Q: A loop tryptophan stands out at this site on a DUF2383 domain-containing protein from Oceanospirillales.

The target sequence is: MLLSETQAACNDLLELIEESIDLYQDHAAQLPASDRKAQLDRLMEERQQLLEELQQQARQSLGLRPRAADLDMEGLTHLLGQFRSLWQSPEGVALEVMRDQEKAVHDALTKLQQQDEGLPEHLQLSLRKLADHLTAIAPWWRP

The starting minibinder, 64 residues long, is: SELAEIYREIKRLAKEHSDKQPYYIYLEAAVNILIRAAEGRMSPESAARRARKKLEKFKRAVAQ

Predicted complex (target, then binder):
């Protein structure tokens, strides 16, 4: 199915947000407990809620639904477990990966907001919430 | 398929660079991308593009 430029930009944003949440779940749980860590945890819970809201609106307004790939899920899950059992990443490497992903999310949001095609009002409101969230969380990823 | 090729490449890179475990975060990210594609949360085309970028970052990191 061919997607409009707006549909493609929205799909890209949703996928990048999901990837950013996966990275956090995989690598930020090991950060030391602190008031800053608790704030980051709350911001990432907010991101999950925004993702669900955006996904619902994209399905209703733009009709977006990805199809499952035919892949060996059990093999993939096993390989992931092997990496997690072997790995104690230096904080700098983990932060670099998360920063790169945050930039990708920000760029995808910017691209979607620059579309000259009008977006449904509810989607626009949710995108503004996401923009505010990305601004609030940005200091966490600075070197 | 292209995703199956990427899956095999992830395994090959991990085995070939077993002394570069601190950089496995890039391979791990690629595996998560493939898992999302298998769950229908990411299209195969997007997953291939994104996973290949992670493999490129891994390759650069281990080549230095």
């Amino acid at each position: 199915m061919l997607l409009s430029e707006t549909q493609a930009a929205c799909n890209d944003l949703l996928e990048l947000i999901e990837e950013s949440i996966d990275l956090y779940q995989d690598h930020a749980a090991q950060l030391p407990a602190s008031d800053r860590k608790a704030q980051l945890d709350r911001l990432m819970e907010e991101r999950q809620q925004l993702l669900e809201e955006l996904q619902q609106q994209a399905r209703q307004s733009l009709g977006l639904r990805p199809r499952a790939a035919d892949l060996d899920m059990e093999g993939l899950t096993h390989l992931l477990g092997q990496f997690r059992s072997l790995w104690q990443s230096p904080e700098g490497v983990a932060l670099e990966v998360m920063r790169d992903q945050e930039k990708a999310v920000h760029d995808a949001l910017t691209k979607l907001q620059q579309q000259d095609e009008g977006l449904p009002e509810h989607l626009q409101l949710s995108l503004r919430k996401l923009a505010d969230h990305l601004t609030a969380i940005a200091p966490w990823w600075r070197p | 398929s292209e995703l199956a090729e990427i899956y095999r490449e992830i395994k090959r890179l991990a085995k070939e660079h077993s002394d570069k475990q601190p950089y496995y975060i890039y391979l791990e990210a690629a595996v998560n991308i493939l898992i999302r594609a298998a769950e229908g949360r990411m299209s195969p085309e997007s997953a291939a593009r994104r996973a290949r970028k992670k493999l490129e970052k891994f390759k650069r990191a281990v080549a230095q």

How are its mutations judged?

A: Each round is compared with the working design, the best so far. Structures and binding outcomes alike are computed, not measured.

Q: Does R36Y/G40I leave the binder holding the target better or worse?

A: Worse, by prediction. An arginine in the binder's second helix becomes aromatic, and a loop glycine gains a branched side chain. Neither version has a reliable pose, so contacts cannot explain the decline.

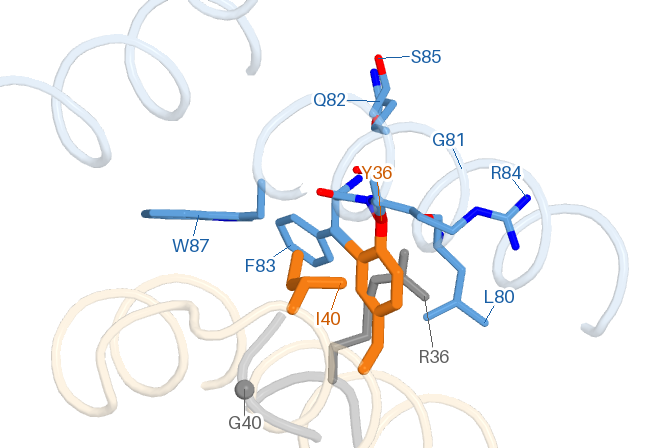
R36Y/G40I near target F83, R84 and W87, with the old binder laid onto the new pose, old side chains gray, new ones orange and target residues blue. Dashes in these pictures mark polar contacts in a single prediction; the discussion ignores those that don't recur across predictions.

Q: Is V31Q an improvement?

A: No, it is a predicted step backward. A polar amide replaces a small hydrophobic side chain in the second helix, again without a trustworthy pose to interpret.

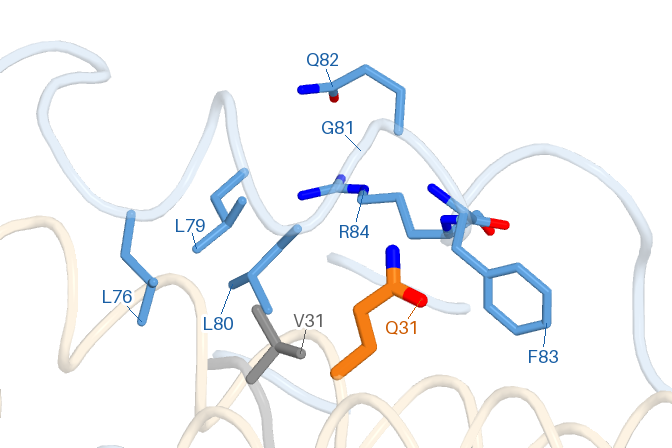
V31Q with target L76, L79, L80 and F83.

Q: Give me a call on Y24F/M42I: keep, cut or indifferent?

A: Keep; predicted binding improves, and a defined pose emerges. Binder F24, a second-helix ring now without its hydroxyl, rests against target F83 and W87, while loop residue I42 meets target E15. Both enter the working design, and neither can take the credit alone.

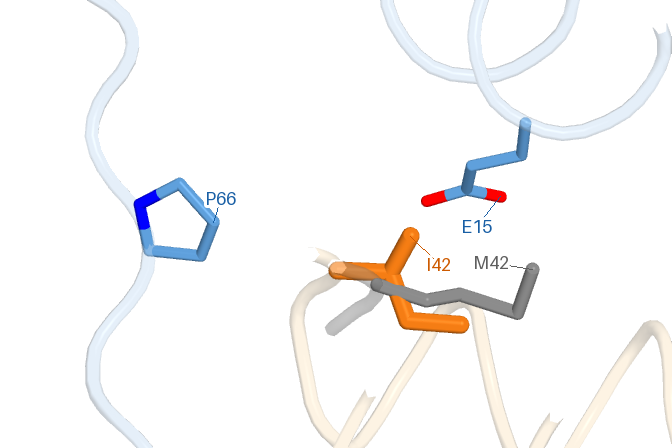
M42I with target E15 and P66.

Q: After L27K, how well does it bind?

A: Far less well, according to the prediction. Binder L27 lies against target F83, and with lysine the pose becomes uncertain. Placing a charge in that hydrophobic contact is probably costly.

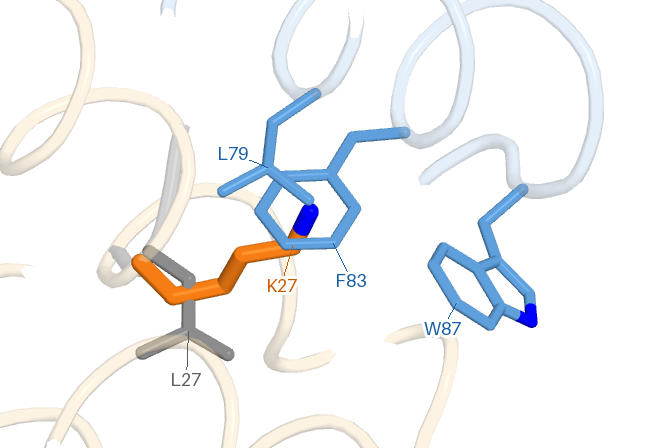
L27K laid onto the earlier pose, with target L79, F83 and W87.

Q: Does R36E enhance affinity?

A: No, predicted affinity is diminished. Binder R36 forms salt bridges with target E18 and D22, whereas the glutamate variant has no dependable pose. Reversing the charge likely turns attraction into repulsion.

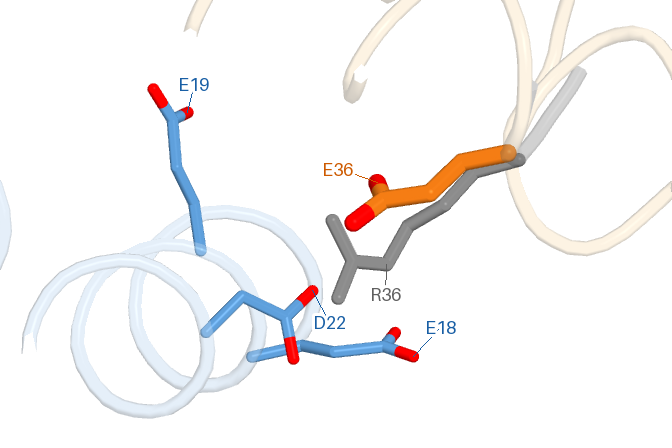
R36E with target E18, E19 and D22.

Q: Does I35L weaken or strengthen the grip?

A: Neither; the modelled grip is essentially unchanged. Leucine at this second-helix position still touches target M73 and L76 but loses L80, while binder E28 gains contact with target R84. Those shifts may cancel, and I35 stays.

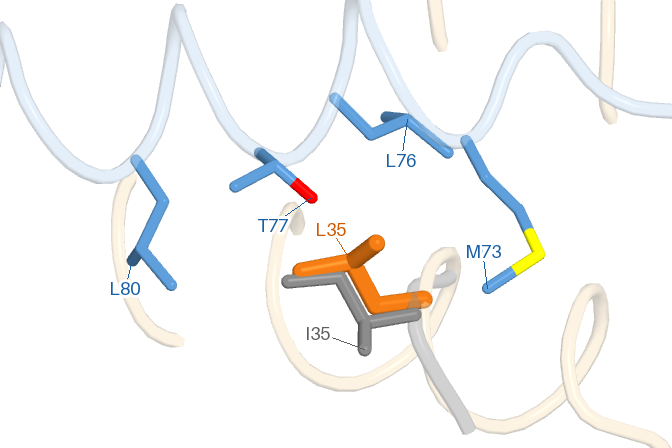
I35L with target M73, L76, T77 and L80.

Q: Tell me whether the K53E variant binds the target better or worse than the working design.

A: Better, as computed, so the mutation is carried forward. Neither side chain at this third-helix position touches the target consistently, so contacts do not explain the gain. Glutamate might ease repulsion within a helix rich in lysine and arginine.

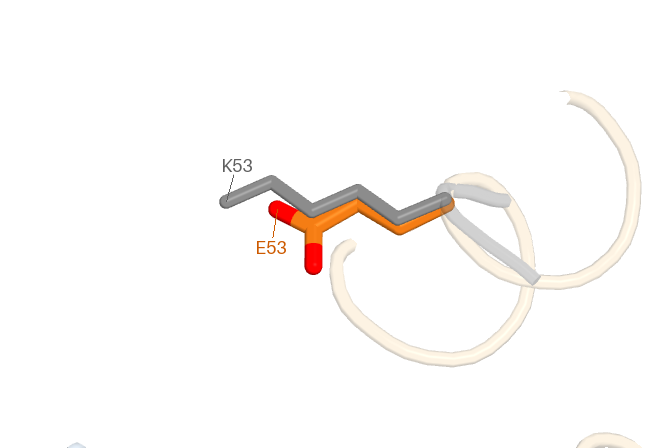
K53E, with no target residue close enough to draw.

Q: Is Q21K an improvement on the working design?

A: No, the prediction is a step backward. Binder Q21, early in the second helix, sits against target W87, while lysine only grazes target L86 and W87. A new contact between binder Y23 and target V93 apparently fails to compensate.

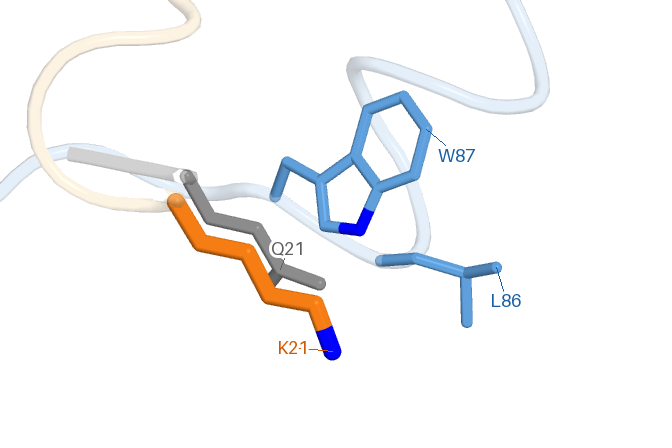
Q21K with target L86 and W87.

Q: What is the call on N32G?

A: Cut; computed binding worsens. Binder N32 leans on target L80, but glycine makes no lasting contact, and binder Y7 also loses target G75. Glycine may loosen the second helix as well.

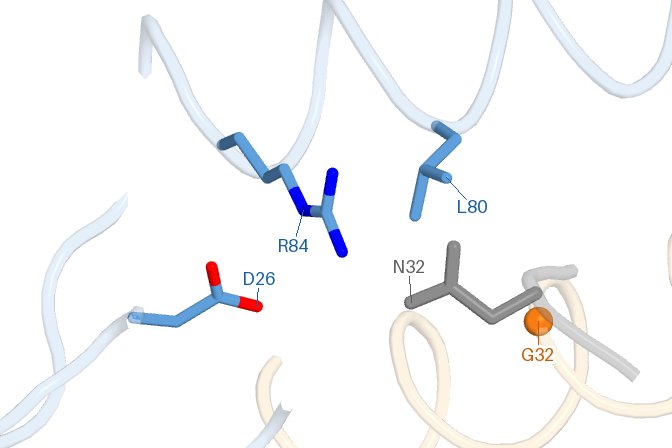
N32G with target D26, L80 and R84.

Q: How well does it bind after E39D?

A: Less well, by prediction. Both acids touch target M73 from the end of the second helix. With the shorter one, binder Y23 gains target V93, but binder Y7 and E28 lose target G75 and F83 respectively, suggesting a shift in how the binder sits.

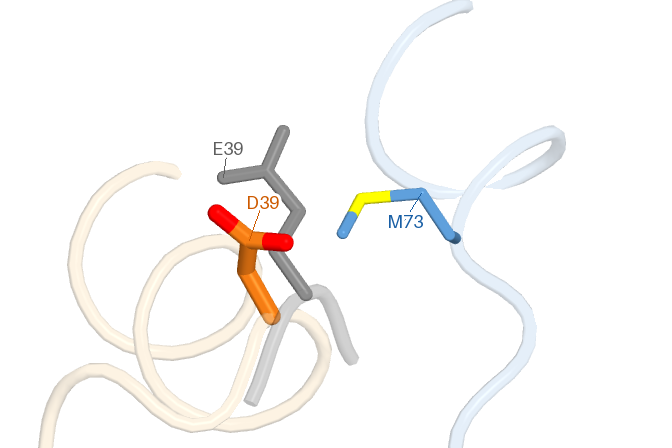
E39D with target M73.

Q: Does R41L show enhanced affinity?

A: No, computed affinity is sharply diminished. Binder R41 reaches from a loop to form a salt bridge with target E18, whereas leucine merely brushes target E18 and P66. The lost charge pair is the likely cause.

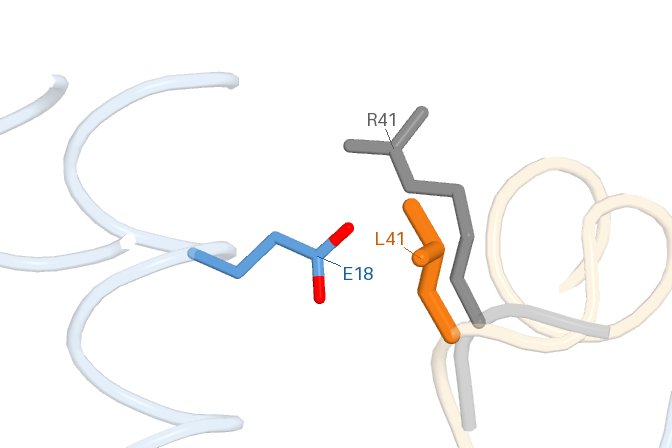
R41L with target E18.

Q: Does I25W/I35V weaken or strengthen the grip?

A: It weakens the predicted grip. Binder I25 nestles among target L23, H27, A94 and V97. Tryptophan trades L23 and A94 for target W87, S89 and V93, hydrogen bonding to S89. Meanwhile, valine keeps target M73 and L76 but loses L80. Either mutation could be responsible.

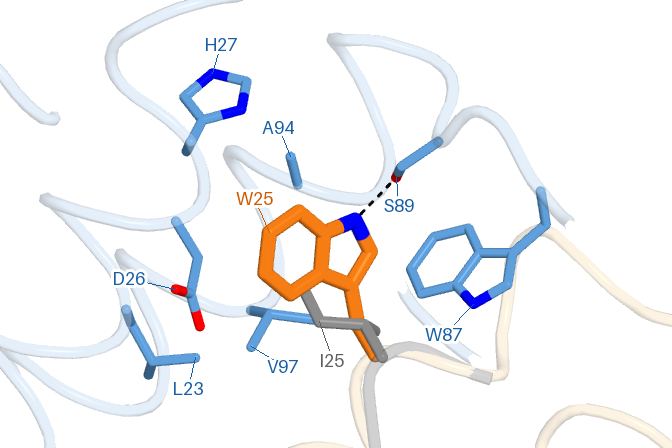
I25W with target L23, H27, W87, S89, A94 and V97.

Q: Does E28Y leave the binder holding the target better or worse?

A: Worse, in the model. Binder E28 touches target L80 and F83, close to the like charge of target D26. Tyrosine keeps that packing, adds target R84 and W87, and hydrogen bonds to D26. However, binder Y7 loses target G75 and binder I25 loses target H27, so the rigid ring may be hard to accommodate.

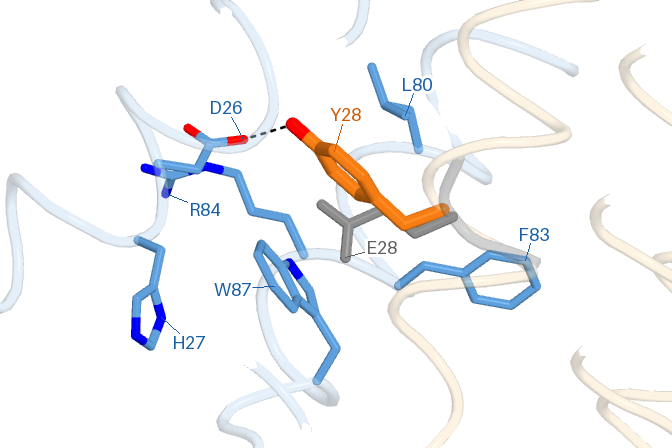
E28Y with target D26, H27, L80, F83, R84 and W87.

Q: Is E28M an improvement?

A: Yes, a large predicted improvement, and it enters the working design. Methionine contacts target D26, L80, F83, R84 and W87. Tyrosine also removes the charge, so methionine's advantage probably involves its flexible fit. Binder Q21, L34 and R41 gain packing against target L86, L71 and E18 respectively, although binder Y7 loses packing with target G75, and binder I35 with target L80.

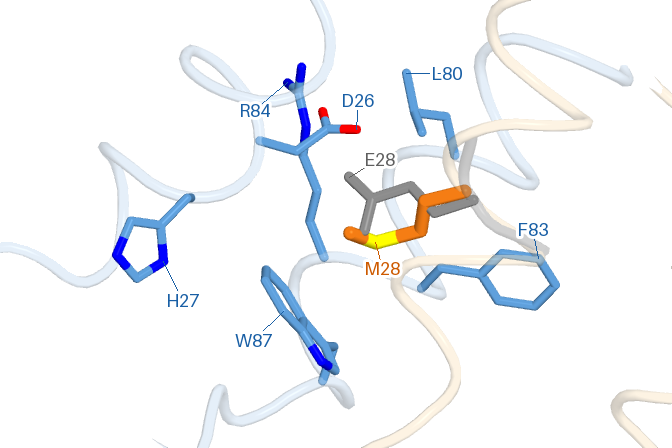
E28M with target D26, H27, L80, F83, R84 and W87.

Q: Keep, cut or indifferent on Y23H?

A: Cut; modelled binding worsens. Binder Y23 only skims target V93, histidine holds no stable contact, and binder P44 loses target A69. Such small differences leave the cause unclear.

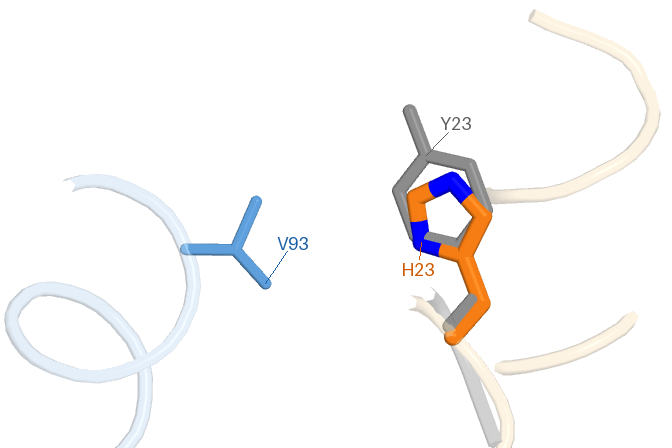
Y23H with target V93.

Q: After E45P, how well does it bind?

A: About as well as before, by prediction. Proline near the start of the third helix removes a salt bridge to target R67, and binder P44 loses target A69. That bridge seems dispensable, but the working design retains E45.

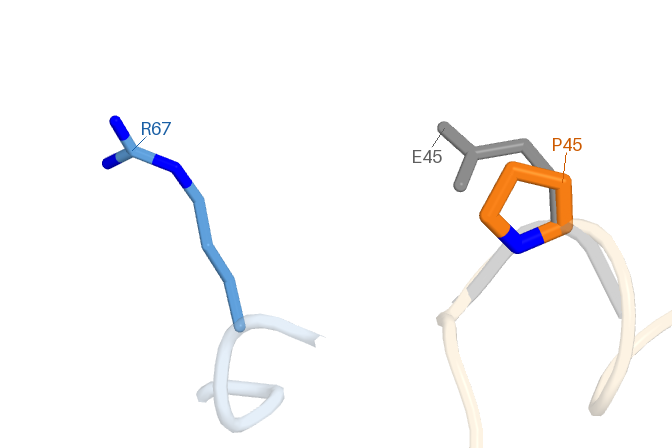
E45P with target R67.

Q: Which design is best overall?

A: The one carrying Y24F/E28M/M42I/K53E, which has a confidently modelled interface and is predicted to bind far better than the start.

Its sequence is: SELAEIYREIKRLAKEHSDKQPYFIYLMAAVNILIRAAEGRISPESAARRAREKLEKFKRAVAQ

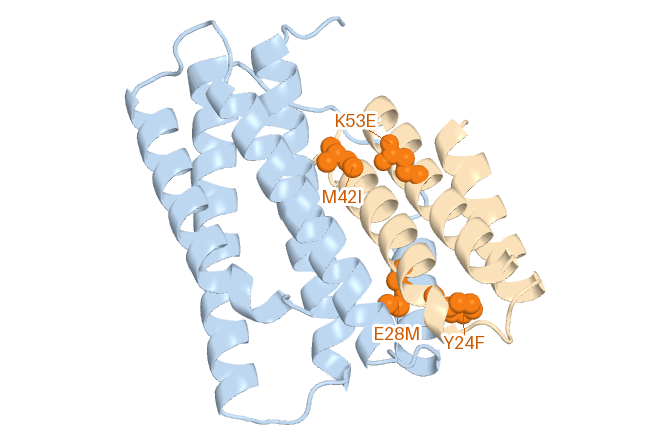
The whole final complex, with the target pale blue, the binder pale orange and side chains that differ from the start as orange spheres.

Q: What does this target want from a binder?

A: The predictions favor a hydrophobic second-helix face, with binder F24, I25, L27, M28, V31 and I35 covering the target patch around L76, L80, F83 and W87. Flexible methionine suits position 28, either isoleucine or leucine serves at 35, and the amides Q21 and N32 are worth retaining.

They also favor positive charge against the target's acidic helix. Binder R36 and R41 pair with target E18, and R36 with D22 too. Binder R49, R50 and K54, untested by mutation, engage the neighboring target acids D12, E15 and E19.

They argue against lysine at binder position 27, glutamate or tyrosine at 28, glycine at 32, and giving up the arginine at either 36 or 41.